# Interface edits in an antibody Fv modelled against acetolactate synthase

The target was acetolactate synthase from Maritimibacter, possibly a single domain of it. This enzyme acts in branched-chain amino acid biosynthesis.

Target sequence: MRRHIYFTTTEGYAGLIRPLDHARRMGFDLISVAAHQHGEGLDVTLTLAGLTDGAVATLAARIDGGLGCAITAPSEVAA

Starting Fv: VH: EVQLVESGGGLIQPGGSLRLSCAASGFTFSSYRMSWVRQAPGKGLEWVSVILPNGYTFYADSVKGRFTISRDNSKNTLYLQMSSLRAEDTAVYYCARIKFTYLEYWGQGTMVTVSS VL: DIQMTQSPFTLSASVGDRVTITCRASQSGSKYLNWYQQKPGKAPKLLIYAISKLQSGVPSRFSGSESGTDFTLTISSLQPEDFATYYCQQHSMGIYTFGQGTKVEIK

Backbone model:
């Protein structure tokens, strides 16, 4: 089942790469990444698959706890 | 110049419904997360709701199921549909533009009074 | 749930005083704390974001700092226009939480 994670970052490439690396290390399948610059930050949507809802929640919490990153919406089922 | 102008406040009876509007100008409205924040008379600030550019919404527990935030990007307007209003919903309601984790710009507010 | 506790609730001060206001998180995880000023009858105004960064147009007498779970707003020399109510605010997992406010009054 596919899940969306929504977050924002002020850290440019690092703010995108670190969450992706967390997802890779946890064993997620990466379906898509969408990132749009708004002012000095990026608004990012990750679409992931291959793991449980608990794993998604863990990744979301790690992203929210990361430097210059913040979750902007609860995760949701992707189409 | 960023401007946010709220409207639609007024006096309403408990159990009633009311829709607030926030007209936005001076920025690309469709690109920003937007929020409603309220302040009861003589009290502090309480976050109410947020809407993302893609239309996803989140609510404070105190209003969940009764309030609906929405946006019309073609009109640069944010809305708050309030229903099942209670006396404790009496407040000035502010519209705000979000950047990262903070409320960067605020409107001047519109007063909602819920009283019999 | 993160709760923000501000102290003091009310502070009496004279022009020229150094004023400090503290905001404490109930749990660790307050990474990005912001400060707002609200004058009577007016909307809140962002003063400080990301703990210590001044919003454009905010005088340099305002500063923010962090020690553990304590966050401090400091006004180095209080001016007449600084008599207002100040709020801290943080964000966690899409939720915005405000402190209860600190009213700074003229002595």
């Amino acid at each position: 089942m596919r899940r969306h994670i929504y977050f924002t970052t002020t850290e440019g490439y690092a703010g995108l790469i670190r969450p992706l690396d967390h997802a890779r290390r946890m064993g997620f399948d990466l379906i898509s990444v969408a990132a749009h610059q708004h002012g000095e930050g990026l608004d990012v949507t990750l679409t992931l698959a291959g793991l449980t809802d608990g794993a998604v929640a863990t990744l979301a919490a790690r992203i929210d706890g990361g430097l210059g990153c913040a979750i902007t919406a609860p995760s949701e089922v992707a189409a | 110049e960023v401007q946010l102008v709220e409207s639609g406040g007024g006096l309403i009876q408990p159990g009633g419904s009311l829709r607030l509007s926030c007209a936005a100008s001076g920025f690309t409205f469709s690109s920003y997360r937007m929020s409603w924040v309220r302040q009861a008379p003589g009290k502090g600030l309480e976050w109410v709701s947020v809407i993302l550019p893609n239309g996803y919404t989140f609510y404070a527990d105190s209003v969940k199921g009764r309030f609906t935030i929405s946006r019309d990007n073609s009109k640069n307007t944010l809305y708050l549909q309030m229903s099942s209003l209670r006396a404790e919903d009496t407040a000035v309601y502010y519209c705000a533009r979000i950047k990262f984790t903070y409320l960067e710009y605020w409107g001047q507010g519109t007063m909602v009074t819920v009283s019999s | 749930d993160i709760q923000m506790t501000q102290s003091p609730f009310t502070l009496s001060a004279s022009v020229g005083d150094r004023v400090t206001i503290t905001c404490r998180a109930s749990q660790s995880g307050s990474k990005y704390l912001n400060w707002y000023q609200q004058k009577p009858g007016k909307a809140p105004k962002l003063l400080i974001y990301a703990i210590s960064k001044l919003q454009s147009g905010v005088p340099s007498r305002f500063s923010g700092s962090e020690s553990g779970t304590d966050f401090t707003l400091t006004i180095s020399s209080l001016q007449p226009e600084d008599f207002a109510t100040y709020y801290c605010q943080q964000h966690s997992m899409g939720i915005y939480t405000f402190g209860q406010g600190t009213k700074v009054e003229i002595k």

The site comprised strands bearing Tyr6, Thr8, His36, His38, Asp43 and Cys69 to Ile71, with neighbouring loops and helical turns. All structures and outcomes described here were computed, and none was measured. Numbering runs sequentially along each chain. Binder residues are marked VH or VL, and unmarked residues belong to the target. Each mutant was compared with its parent, the best design up to that point.

## CDR-H2 and CDR-L3

The first mutant combined VH Leu52Thr, VL His91Leu and VL Met93Val. VH Leu52 had rested on Tyr6 and Ala73, while VL His91 touched Ala70 and hydrogen-bonded to the Ile71 backbone. VL Met93 lay across Ala60, Ala61, Asp64 and Ile71. The mutant was predicted to fall behind the parent. VH Thr52 made no stable contact, VL Leu91 shifted to Thr72, and VL Val93 only grazed the target. The shorter side chains at VH 52 and VL 93 probably could not reach as far.

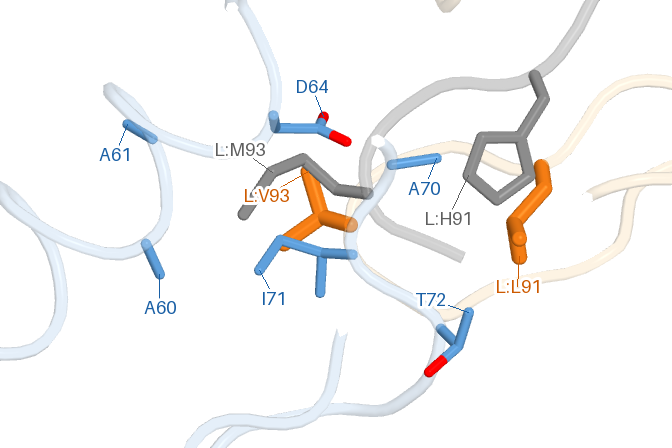
VL Met93Val and His91Leu near Ala60, Asp64, Ala70 and Ile71, with old side chains gray, new ones orange and target residues blue. Here and below, any dashes link polar atoms that lie close in one sampled model; the description keeps to bonds found in a majority of the models.

VH Leu52Phe altered the same contact with Tyr6 and Ala73, alongside VH Lys99Tyr, where the lysine had brushed Glu40. Modelled engagement persisted essentially unchanged, and the parent was kept. VH Phe52 met Thr72 and Ala73, while VH Tyr99 reached Thr10, His38 and Gly41. VL Met93 lost its backbone hydrogen bond to Asp64, so gains and losses may have cancelled.

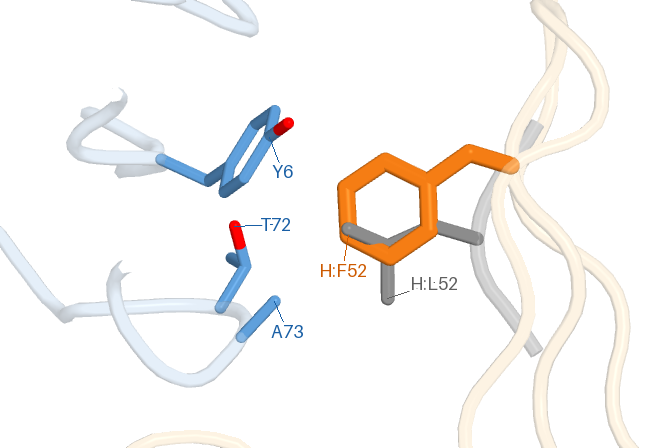
VH Leu52Phe near Tyr6, Thr72 and Ala73.

## CDR-H3 and the flanking loops

VH Arg33Asp was paired with VL Gly94Phe. The arginine had lain against Thr8 and Thr72, and the glycine formed a backbone-to-backbone hydrogen bond with Ile71. The predicted verdict was severe impairment, with no reliable binding geometry. A negative charge near Asp43, or a bulky ring where the backbones met, could each have been responsible.

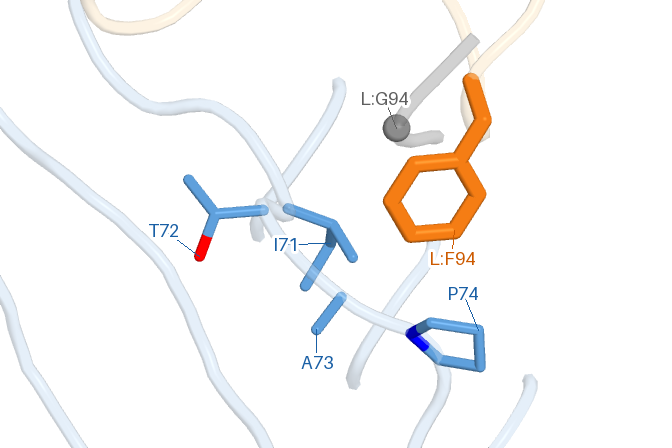
VL Gly94Phe near Ile71, Thr72, Ala73 and Pro74.

The next mutant carried VH Ile98Thr, Lys99Leu and Phe100Arg. VH Ile98 had no lasting contact and VH Lys99 skimmed Glu40, whereas VH Phe100 covered Thr8, Thr10, Gly68, Cys69 and Ala70. Affinity was estimated to be far lower than the parent's, and the Fv could not be placed with confidence. Putting a charge on this uncharged patch was a plausible cause.

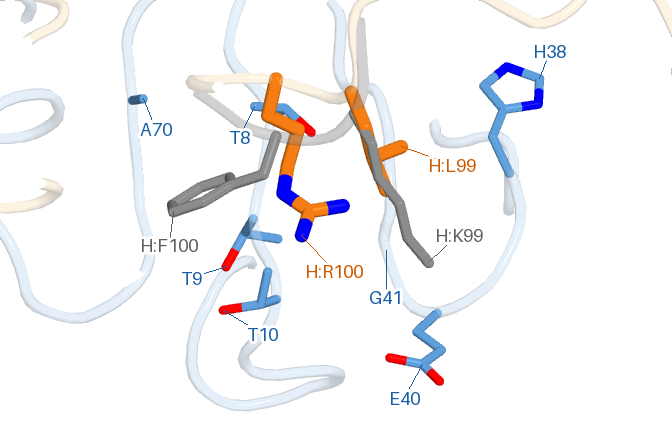
VH Phe100Arg and Lys99Leu, overlaid on the parent's pose, near Thr8, Thr10, His38 and Glu40.

VH Lys99Gly and Phe100Thr shrank two of the same residues, which had faced Glu40 and the patch around Thr8. On this prediction, binding would be much weaker. Again no dependable complex emerged. Threonine probably covered too little of the patch, and glycine may have loosened the loop.

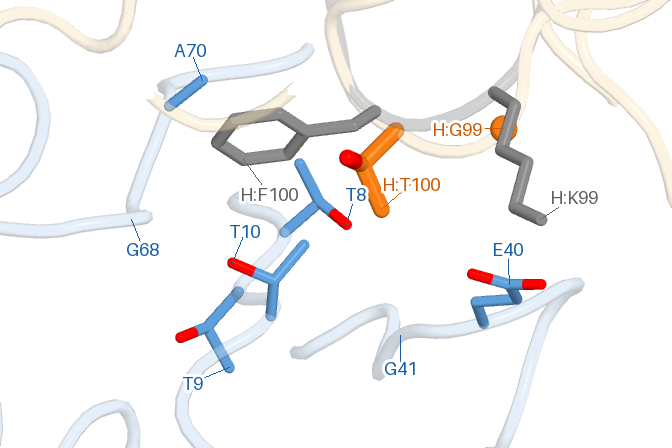
VH Phe100Thr and Lys99Gly near Thr8, Thr10, Glu40 and Ala70.

## VH 56 and the surrounding interface

VH Tyr56Leu replaced a ring that had leaned on Tyr6 and Glu76 and hydrogen-bonded to the latter. This mutant was expected to bind more avidly, and it became the parent. VH Leu56 retained only the Tyr6 contact, so the hydrogen bond appeared dispensable. The contacts did not explain the gain.

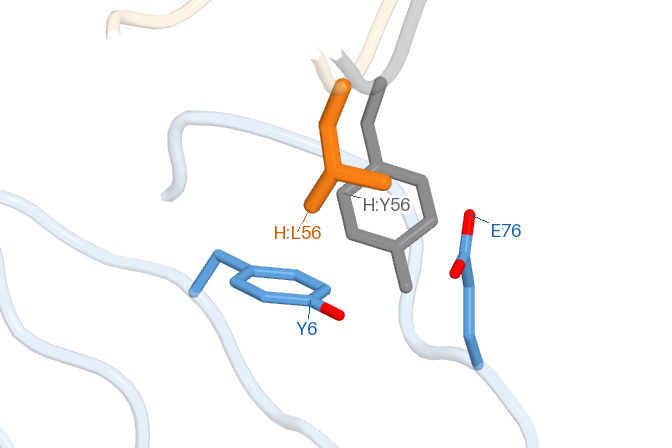
VH Tyr56Leu near Tyr6 and Glu76.

VH Phe100Leu and VL Gly94Ala changed the ring over the Thr8 patch and the glycine bonded to Ile71. The mutant came out behind the parent in the prediction. VH Leu100 kept Thr8 and Thr10 but no longer reached Gly68 to Ala70. VL Ala94 touched Thr72 and Ala73 without the backbone bond. Either loss could have outweighed the new packing.

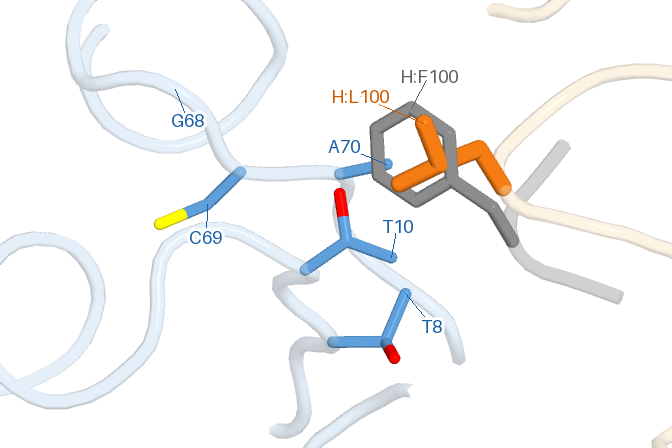
VH Phe100Leu near Thr8, Thr10, Gly68, Cys69 and Ala70.

VH Leu56Met was combined with VH Lys99Asp. In this parent the leucine touched Tyr6, and the lysine formed a salt bridge with Glu40. Computed engagement waned. VH Met56 reached both Tyr6 and Glu76, but VH Asp99 only skirted His38, Gly39 and Glu40. Exchanging an attractive charge for a repulsive one was the likelier cause.

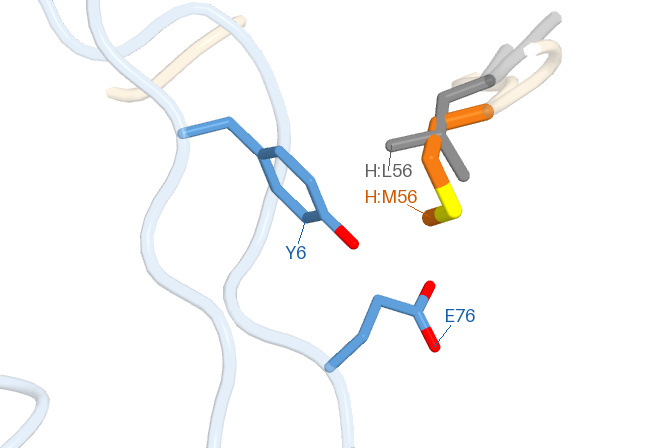
VH Leu56Met near Tyr6 and Glu76.

VH Pro53Arg, VH Phe58Trp and VL His91Met were introduced together. The proline had touched His38, the phenylalanine Pro74, and the histidine Ala70 and the Ile71 backbone. The predicted verdict was improvement, and all three edits were carried forward. VH Arg53 hydrogen-bonded to His36, VH Trp58 spread over Thr72, Ala73, Pro74 and Val77, and VL Met91 met Ala70 and Thr72. VH Arg33 also gained a salt bridge with Asp43. The broad indole plausibly suited this largely nonpolar stretch, but no edit could be credited alone.

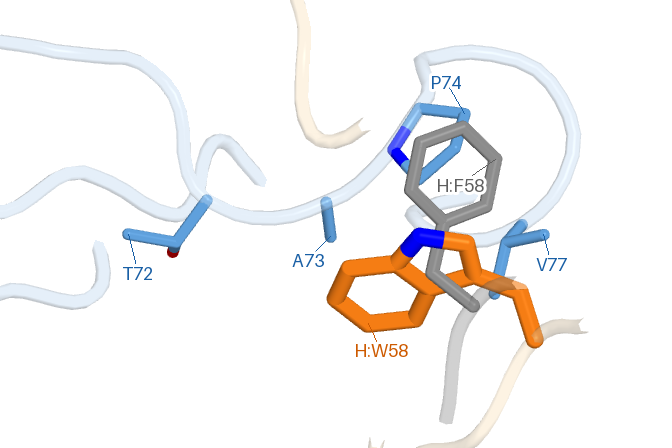
VH Phe58Trp near Thr72, Ala73, Pro74 and Val77.

VH Arg33Ile was joined by the reversion VH Leu56Tyr. The arginine had engaged Thr8, Thr72 and Asp43, and the leucine Tyr6 and Val77. Estimated affinity was lower than the parent's. VH Ile33 contacted His38 and Thr72 but could form no salt bridge. VH Tyr56 extended to Ala73, Glu76 and the Pro74 backbone, while VH Trp58 lost Thr72, Ala73 and Val77. The tyrosine may therefore have crowded the tryptophan.

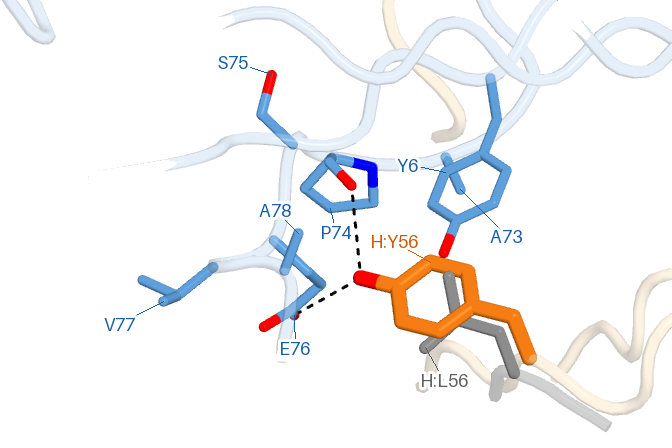
VH Leu56Tyr near Tyr6, Ala73, Pro74, Glu76 and Val77.

## Contacts near Thr8, His38 and Ile71

VH Phe100Arg was next combined with VL Ser92Tyr. The phenylalanine had spanned Thr8 to Thr10, Gly68 and Cys69, while the serine grazed Asp64. Binding was predicted to be weaker. VH Arg100 kept Thr10 and formed a salt bridge with Glu40, and VL Tyr92 remained marginal. The new ion pair apparently did not compensate for the lost aromatic packing.

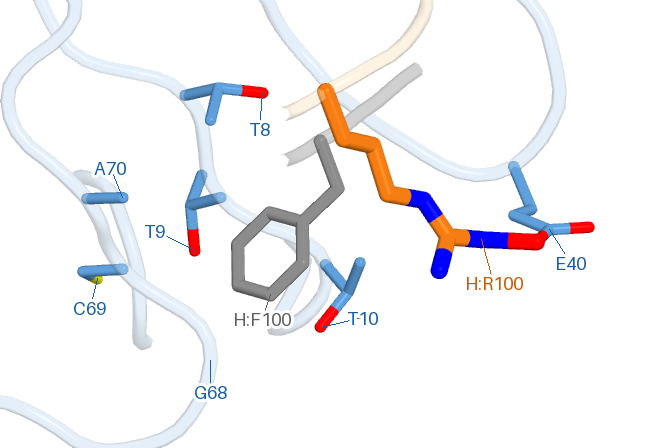
VH Phe100Arg near Thr8, Thr10, Glu40 and Cys69.

Another mutant carried VH Ser31His, VH Phe100Leu and VL Gly94Leu. These positions had respectively brushed His38, covered the Thr8 patch and bonded to Ile71. It was expected to bind far less avidly, and its placement was uncertain. VH Leu100 had earlier allowed a complex alongside VL Ala94, which cast suspicion on the larger VL Leu94 or on VH His31.

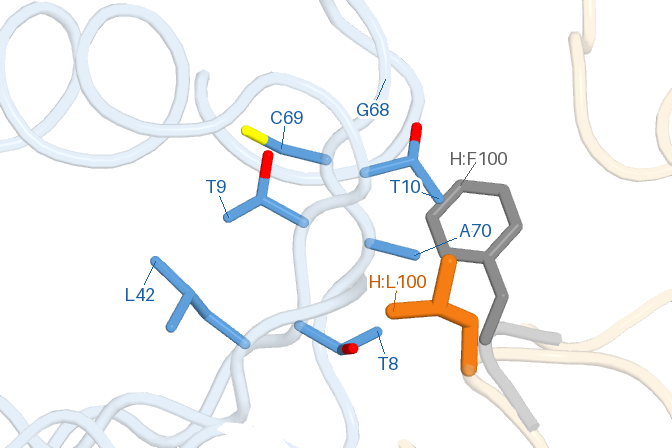
VH Phe100Leu, overlaid on the parent's pose, near Thr8, Thr10, Cys69 and Ala70.

VH Arg53Glu and the reversion VL Met91His altered the hydrogen bond to His36 and the packing against Ala70 and Thr72. The prediction put this mutant far behind the parent, without a credible docking geometry. Because earlier parents had accommodated VL His91, the glutamate was the likelier culprit, perhaps through repulsion by Asp43.

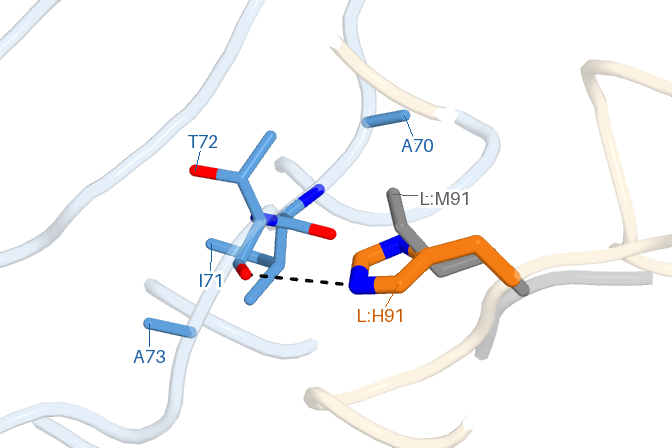
VL Met91His near Ala70, Ile71, Thr72 and Ala73.

VH Lys99Arg and VL Gly94Thr changed the residues paired with Glu40 and the Ile71 backbone. Modelled engagement waned sharply. VH Arg99 made only glancing contact with His38 and Glu40, and VL Thr94 lay against Thr72 to Pro74. Both the salt bridge and the backbone bond were lost. A branched side chain at VL 94 may have held the backbones apart.

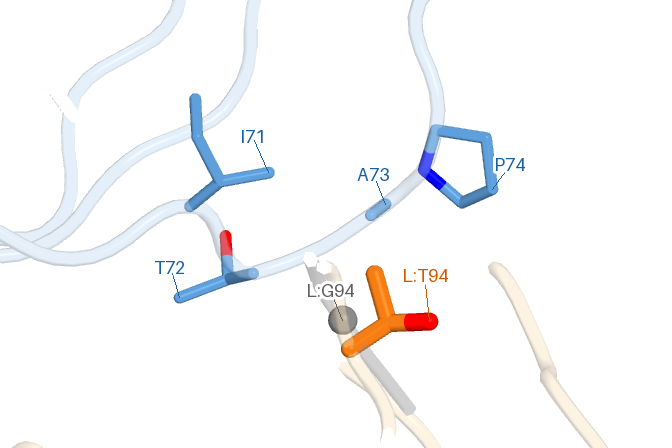
VL Gly94Thr near Ile71, Thr72, Ala73 and Pro74.

VH Ser31Pro and Lys99Leu replaced a slight contact with His38 and the salt bridge with Glu40. The computed verdict was improvement, and both edits were kept. Both new side chains settled against His38, although VH Phe100 and VL Tyr32 withdrew from Gly68. Nonpolar packing around the imidazole may have been worth more than the ion pair. The result also suggested that VH Leu99 had not been the main liability when combined earlier with VH Thr98 and Arg100.

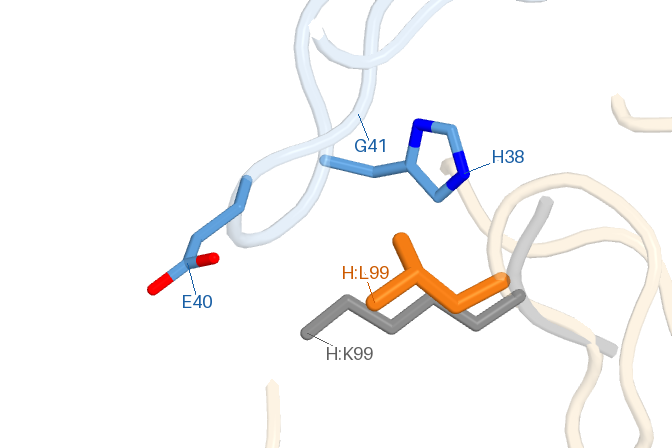
VH Lys99Leu near His38, Glu40 and Gly41.

## The resulting complex

This last mutant was the best overall, predicted to bind far better than the starting Fv and with a confidently modelled interface. It carried VH Ser31Pro, Pro53Arg, Tyr56Leu, Phe58Trp and Lys99Leu, together with VL His91Met.

Final Fv: VH: EVQLVESGGGLIQPGGSLRLSCAASGFTFSPYRMSWVRQAPGKGLEWVSVILRNGLTWYADSVKGRFTISRDNSKNTLYLQMSSLRAEDTAVYYCARILFTYLEYWGQGTMVTVSS VL: DIQMTQSPFTLSASVGDRVTITCRASQSGSKYLNWYQQKPGKAPKLLIYAISKLQSGVPSRFSGSESGTDFTLTISSLQPEDFATYYCQQMSMGIYTFGQGTKVEIK

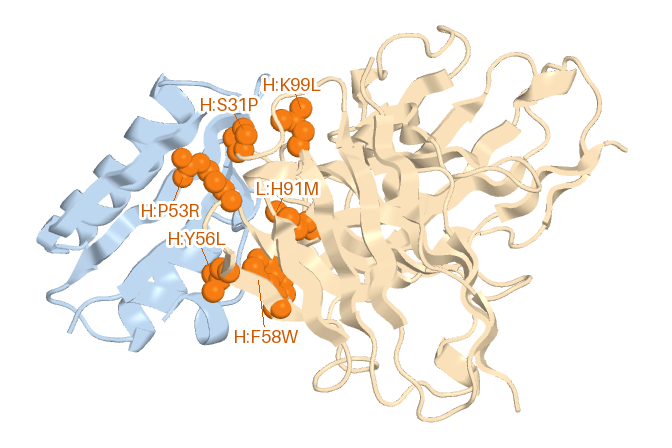
The final complex, with the target pale blue, the binder pale orange and side chains differing from the start as orange spheres.

The predictions favored an aromatic ring at VH 100 over Thr8 to Thr10, and glycine at VL 94 for backbone pairing with Ile71. Every mutant altering either position fared worse, although each also carried other edits. Preferred nonpolar contacts came from VH Leu52 and Leu56 at Tyr6, VH Trp58 along Thr72 to Val77, and VH Pro31 and Leu99 at His38. VL Met91 and Met93 supplied long, flexible side chains flanking Ile71. Arginines at VH 33 and 53 suited Asp43 and His36, whereas polar bonds to Glu40 and Glu76 appeared dispensable. The models argued against acidic residues at VH 33, 53 or 99, a small or charged residue at VH 100, tyrosine at VH 56, and any side chain at VL 94.